Mutating a nanobody against a Methylocapsa DUF3572 protein

The starting design is a nanobody of 120 residues, modelled against a largely helical face of the DUF3572 domain-containing protein from Methylocapsa. All structures and changes in binding described here come from computation, not from laboratory measurement.

Target sequence: MENGSSPISRSKSSPLTKEAAESIAIDVLTFIGAERVRLERFMTLSGLTPEGLRAAAEESGFLAAVLDHLAADEPMLLAFAANGGHDPSIVARARERLAPTTDDR

Starting nanobody: QVQLQESGGGLVQAGGSLRLSCAASGSIFGIVKMGWYRQAPGKQRELVAAITNFDLKYYANSVKGRFTISRDNAANTVYLQMNSLKPEDTAVYYCNVKVQDRGGTINSYWGQGTQVTVSS

Residues are numbered sequentially along each chain, without an antibody scheme. In the binder's CDR2 loop, Phe54, Leu56 and Tyr58 cover a hydrophobic patch that includes the target's Ile26, Leu29, Leu39 and Leu53. Val32 and Lys33 of CDR1 rest on target Thr30, while Ile106 of CDR3 meets target Phe31 and Asn83. The framework reaches the target's Glu19, Ser23 and Ile26. Each design is made from, and compared with, the best one so far, called the reference.

What comes of changing threonine 105 to aspartate, where CDR3 grazes the target's Asn83? The design is predicted to bind worse. Aspartate makes the same faint contact, so it may bring a charge to the interface edge with nothing to pair with.

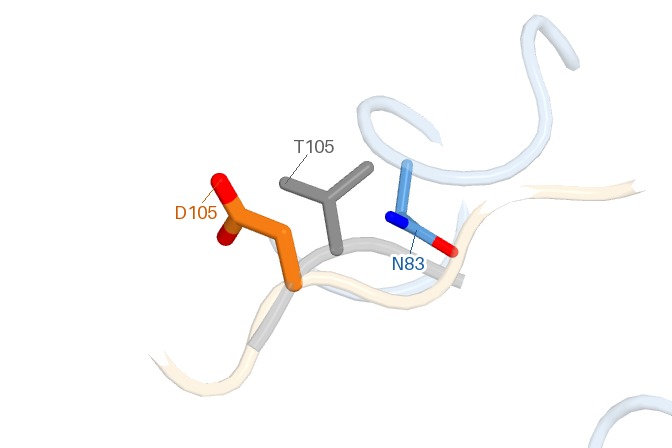
Threonine 105 to aspartate near target Asn83, with the old side chain gray, the new one orange and target residues blue. In every panel, a dashed line is a polar contact in that particular model; the description keeps to bonds found in a majority of the models.

How does tyrosine 109 to lysine fare, at a CDR3 position with no lasting target contact? Predicted binding is far worse, and the nanobody can no longer be placed reliably. Contacts do not explain this, though the ring may support the loop's shape.

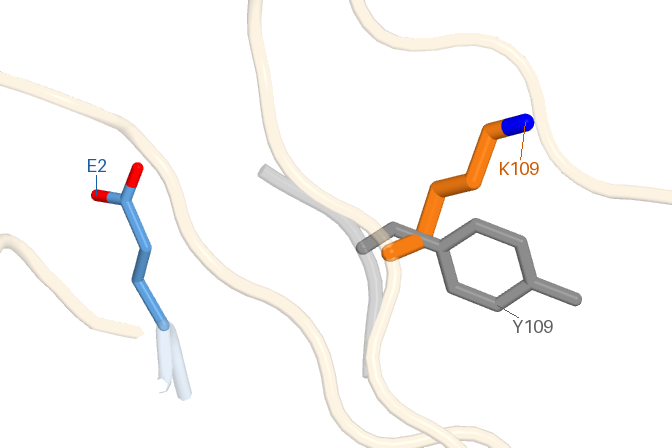
Tyrosine 109 to lysine, shown with target Glu2.

In CDR2, Leu56 lies against the target's Leu53, Ala57 and Phe62. What does leucine 56 to isoleucine do? This design is predicted to bind better and becomes the reference. Isoleucine keeps the first two contacts and trades Phe62 for target Leu29 and Arg54, while binder Gln100 gains a hydrogen bond to target Glu35. Branching nearer the backbone may fit this patch more closely.

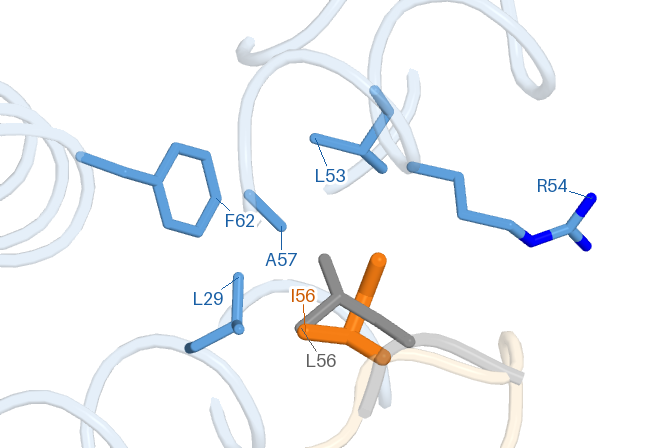
Leucine 56 to isoleucine among target Leu29, Leu53, Arg54, Ala57 and Phe62.

What about asparagine 53 to threonine, where CDR2 just brushes the target's Gly33? It is predicted to bind worse. Threonine touches just as lightly, and neighbouring binder Phe54 loses target Leu29 and Gly33 while gaining a backbone hydrogen bond to target Arg54. The branched side chain may nudge the loop out of place.

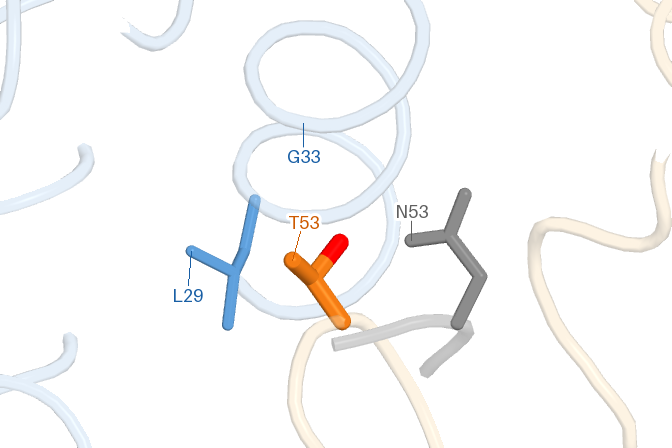
Asparagine 53 to threonine beside target Leu29 and Gly33.

The ring of binder Phe54 contacts the target's Leu29, Gly33, Leu39 and Leu53. How does phenylalanine 54 to leucine turn out? Better binding is predicted, and the mutation is kept. Leucine retains all but Leu53, and binder Asn53 now hydrogen bonds to the backbone of target Gly33. A smaller hydrophobic group may let the loop settle closer.

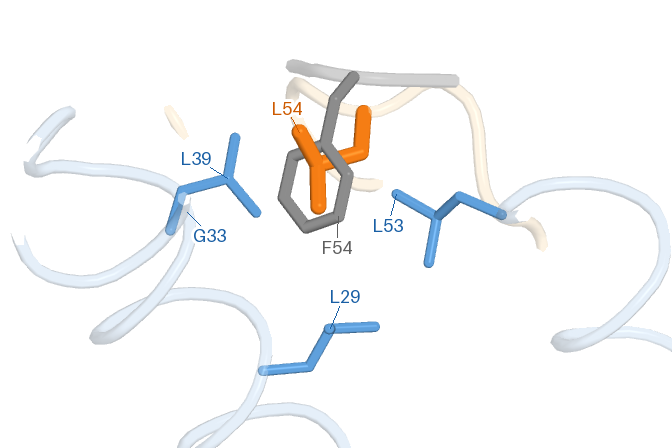
Phenylalanine 54 to leucine with target Leu29, Gly33, Leu39 and Leu53.

With that bond to target Gly33 in place, what follows from asparagine 53 to leucine? The design is predicted to bind worse. Leucine leans on Gly33, but its side chain cannot hydrogen bond, which probably accounts for some of the loss. Binder Leu54 also parts from that glycine.

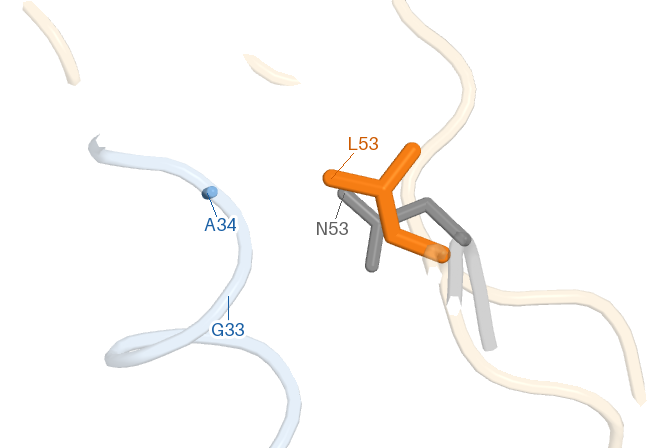
Asparagine 53 to leucine near target Gly33 and Ala34.

Thr52 of CDR2 sits just within reach of the target's Ile26, Leu29 and Thr30. What is the effect of threonine 52 to glycine? It is predicted to bind far worse. Glycine holds no stable contact, the nanobody shifts, and binder Gln100 loses its bond to target Glu35. Removing the side chain probably leaves a gap and loosens the loop.

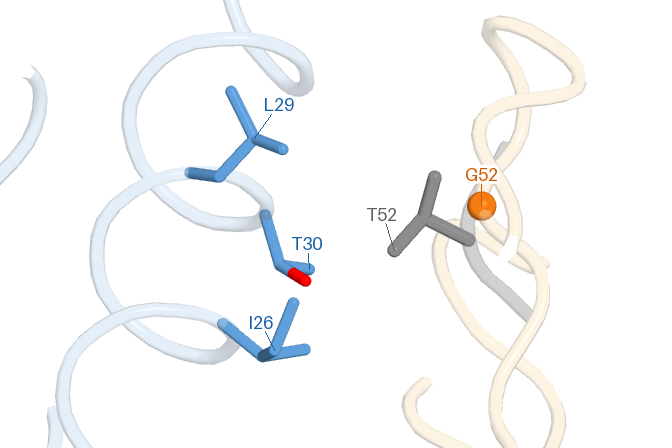
Threonine 52 to glycine opposite target Ile26, Leu29 and Thr30.

And threonine 52 to leucine, starting from the same light contacts? This one is predicted to bind better and takes over as the reference. Leucine sits firmly against target Leu29 and Thr30, and the backbone of binder Leu54 bonds to target Arg54, although binder Leu54 and Ile56 give up some packing. Taken with the glycine result, this suggests a space that rewards filling.

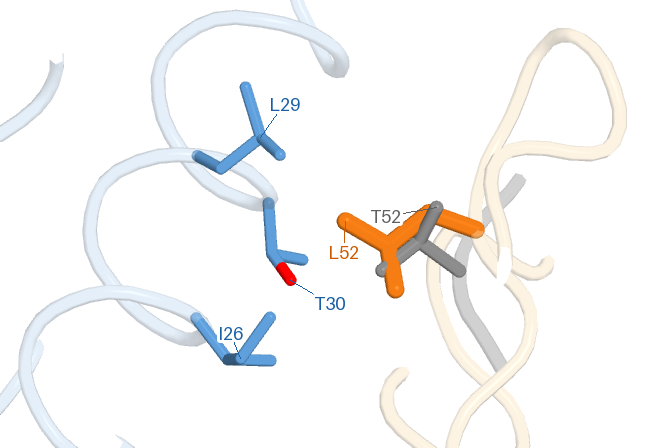
Threonine 52 to leucine opposite target Ile26, Leu29 and Thr30.

Gln100 of CDR3 now rests on the target's Ala34. Where does glutamine 100 to phenylalanine lead? To far worse predicted binding. The ring finds no consistent partner, and it may be too bulky or too nonpolar for a spot beside the target's acidic Glu35.

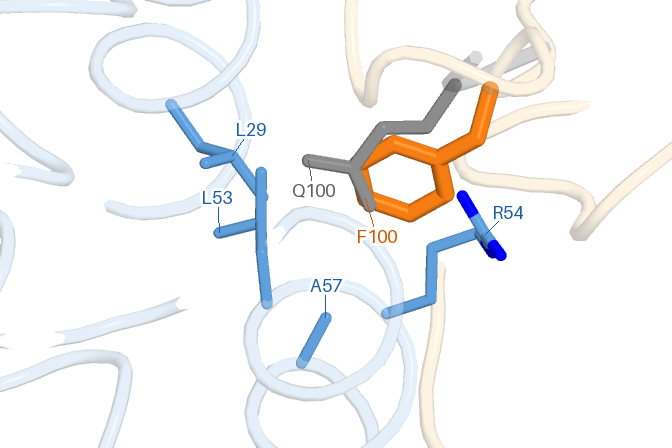
Glutamine 100 to phenylalanine, with the old binder laid onto the new pose and target Leu29, Leu53, Arg54 and Ala57 drawn.

What happens with lysine 98 to leucine, where CDR3 lightly meets the target's Asp27 and Thr30? The design is predicted to bind worse. Only a faint touch on Thr30 remains. The lysine's positive charge probably helps near the aspartate, even without close contact.

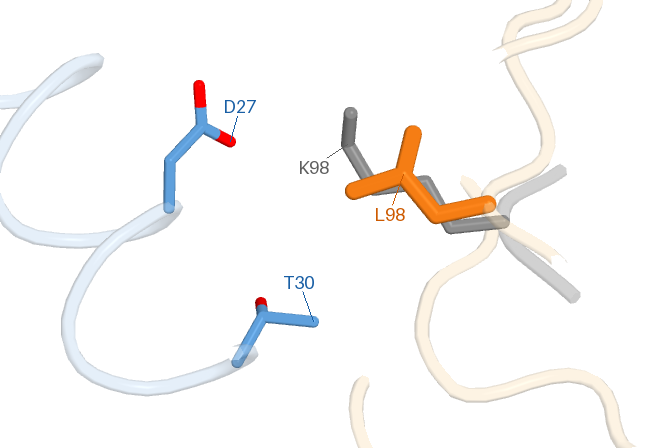
Lysine 98 to leucine near target Asp27 and Thr30.

Ala50 of CDR2 skims the target's Ile26. How does alanine 50 to tryptophan do? It is predicted to bind far worse, with no dependable arrangement of the complex. There is probably no room for so large a ring against the target helix.

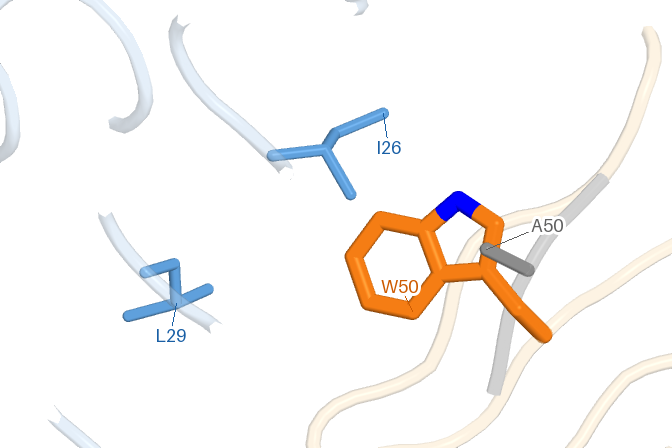
Alanine 50 to tryptophan with target Ile26 and Leu29.

What if asparagine 53 to threonine, glycine 103 to serine and threonine 105 to isoleucine come together? In the reference, Asn53 only grazes target Gly33, Gly103 in CDR3 has no regular partner, and Thr105 brushes target Asn83. Predicted binding is about the same, and the reference stays. The new residues engage as little as the old, which may be why, although binder Lys33 loses contact with target Ile26.

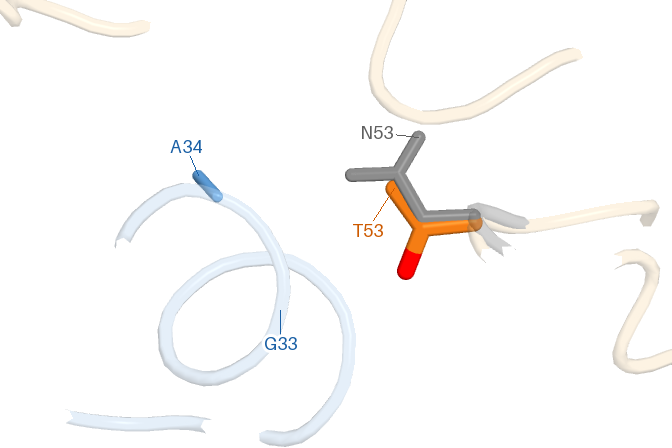
Asparagine 53 to threonine beside target Gly33 and Ala34.

How do valine 32 to isoleucine, leucine 54 to phenylalanine and lysine 98 to tyrosine work as a set? Beforehand, Val32 contacts target Thr30 and Ala34, the Leu54 backbone bonds to target Arg54, and Lys98 lies loosely by target Asp27 and Thr30. The set is predicted to bind far worse. Yet the earlier contacts persist, Phe54 adds target Leu39, and Tyr98 hydrogen bonds to target Asp27. Crowding or the lost charge could be responsible, but the contacts do not explain the drop and no single mutation can be blamed.

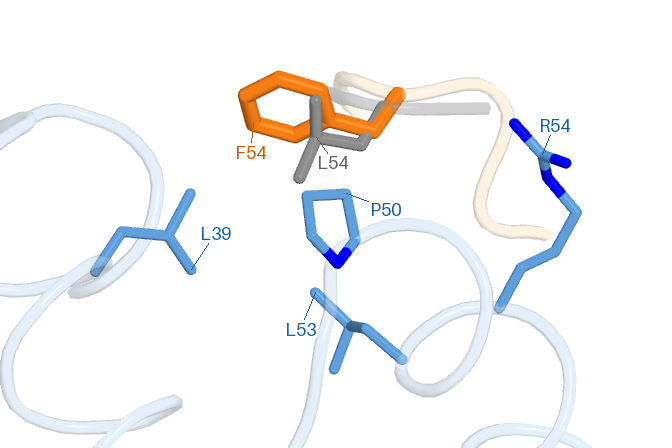
Leucine 54 to phenylalanine among target Leu39, Pro50, Leu53 and Arg54.

What results from glycine 30 to arginine and lysine 33 to alanine in CDR1, along with threonine 105 to isoleucine? Gly30 has no settled contact, Lys33 touches target Ile26 and forms a salt bridge with target Asp27, and Thr105 grazes target Asn83. The design is predicted to bind better, so all three carry forward. Arg30 finds no steady partner, Ala33 meets target Thr30, and Ile105 lies against Asn83. Binder Gln44, Ala50 and Leu54 gain target Thr17, Ile26 and Met43 respectively, while binder Tyr58 loses its hydrogen bond to target Glu22. A smaller residue at 33 may let the surfaces reseat, but the credit cannot be divided.

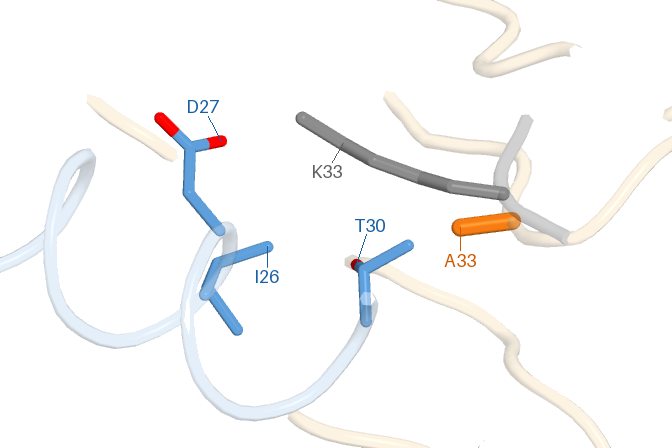
Lysine 33 to alanine with target Ile26, Asp27 and Thr30.

Binder Leu52 still presses on target Leu29 and Thr30. What does leucine 52 to proline bring? Worse binding is predicted. Proline keeps only Leu29, and the hydrogen bonds from binder Asn53 and Leu54 disappear, though binder Asp55 gains a salt bridge with target Arg54. Proline's constrained backbone probably reshapes CDR2.

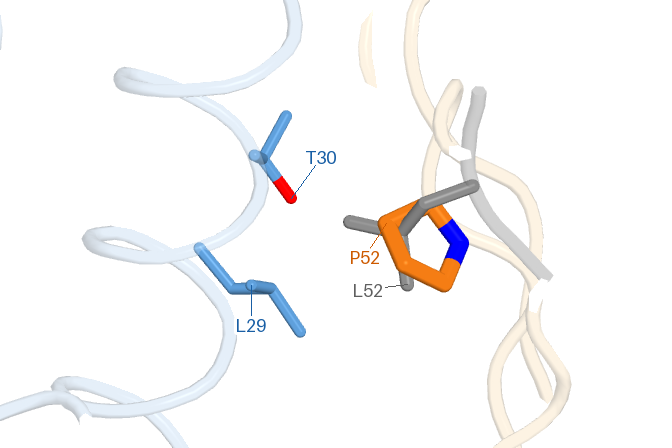
Leucine 52 to proline beside target Leu29 and Thr30.

What about leucine 54 to methionine, isoleucine 105 to leucine and isoleucine 106 to tyrosine together? Leu54 contacts target Leu39 and Met43, Ile105 target Asn83, and Ile106 target Thr30 and Phe31. This combination is predicted to bind far worse. Met54 swaps Met43 for target Pro50, Leu105 keeps Asn83, and Tyr106 exchanges Thr30 for target Ala34 and Asn83, while the backbone hydrogen bonds at 54 and 106 survive. Tyrosine may be too large for its site, but its effect is not isolated.

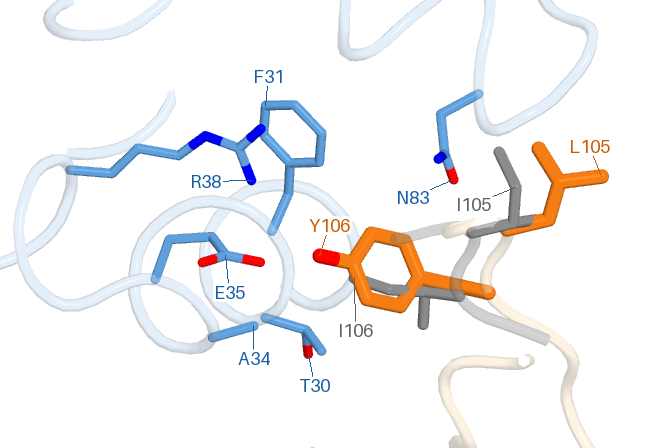
Isoleucine 106 to tyrosine and isoleucine 105 to leucine, with target Thr30, Phe31, Ala34, Glu35, Arg38 and Asn83.

How does phenylalanine 29 to tyrosine in CDR1 combine with asparagine 53 to threonine and glycine 103 to serine? Of these binder residues, only Asn53 engages the target, through its hydrogen bond to Gly33. Predicted binding is essentially unchanged, and the mutations are not kept. Tyr29 and Ser103 make no lasting contact, Thr53 rests on Gly33, and binder Leu54 picks up target Pro50. The added packing may offset the lost bond.

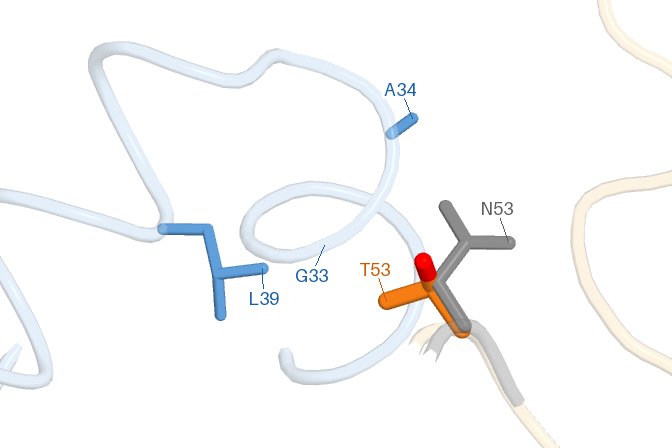
Asparagine 53 to threonine with target Gly33, Ala34 and Leu39.

What does isoleucine 105 to valine change, where the binder lies against target Asn83? The design is predicted to bind about as well, leaving the reference in place. Valine hardly reaches Asn83, which suggests that this side-chain contact contributes little.

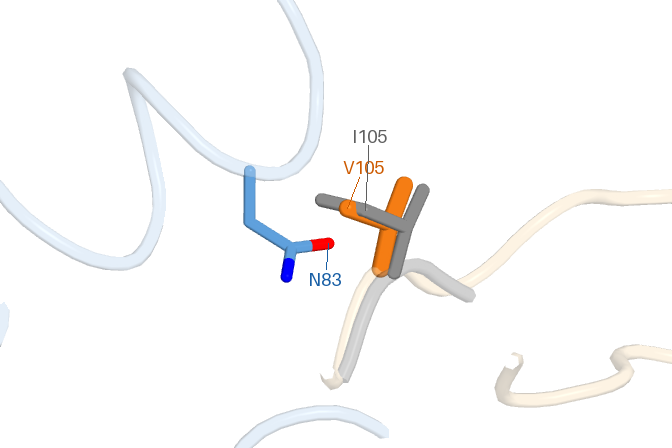
Isoleucine 105 to valine near target Asn83.

In the reference, binder Lys98 forms a salt bridge with target Asp27 and touches target Thr30. How does lysine 98 to glutamine compare? It is predicted to bind worse. Glutamine keeps Thr30 and hydrogen bonds to Asp27, but binder Gly104 and Ile105 lose their hold on target Asn83. As with leucine here, the likely cost is the missing positive charge.

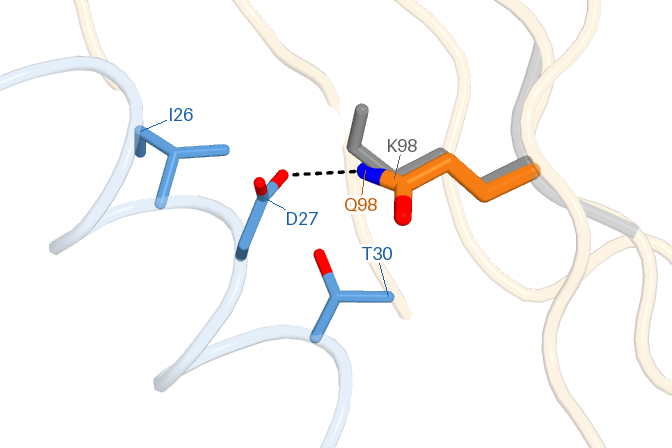
Lysine 98 to glutamine with target Ile26, Asp27 and Thr30.

The best design overall carries glycine 30 to arginine, lysine 33 to alanine, threonine 52 to leucine, phenylalanine 54 to leucine, leucine 56 to isoleucine and threonine 105 to isoleucine. It is predicted to bind far better than the start, and its interface is modelled with confidence.

Final nanobody: QVQLQESGGGLVQAGGSLRLSCAASGSIFRIVAMGWYRQAPGKQRELVAAILNLDIKYYANSVKGRFTISRDNAANTVYLQMNSLKPEDTAVYYCNVKVQDRGGIINSYWGQGTQVTVSS

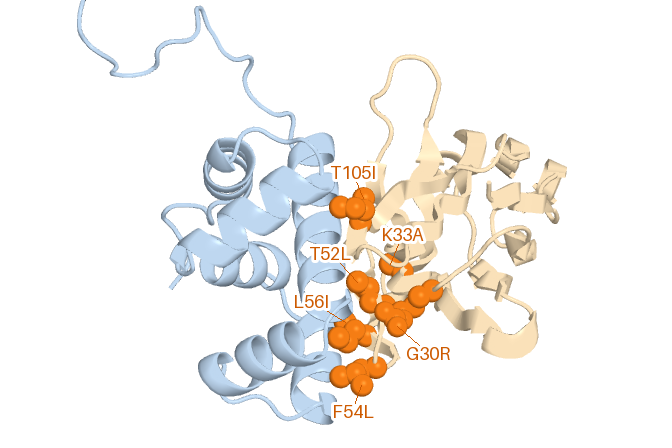
The whole final complex, with the target pale blue, the binder pale orange and side chains that differ from the start as orange spheres.

Against this target, the predictions favor medium-sized aliphatic side chains in CDR2: Leu52 on target Leu29 and Thr30, Leu54 on target Leu39 and Met43, and Ile56 on target Leu53. Around them they favor a positive binder Lys98 opposite target Asp27, a polar Gln100 by target Glu35, and Asn53 at the backbone of target Gly33, although threonine is tolerated at 53 in some combinations. The best design also has small alanines at 33 and 50 facing the helix, with Val32, Tyr58 and Ile106 supplying further hydrophobic contact. Binder position 105 accepts isoleucine or valine.

The predictions argue against glycine or proline at binder position 52, leucine at 53, tryptophan at 50, phenylalanine at 100, a neutral residue at 98, aspartate at 105, and lysine in place of Tyr109. Every design that puts a new aromatic ring into the interface is predicted to bind far worse, so a close fit appears to count for more here than added bulk.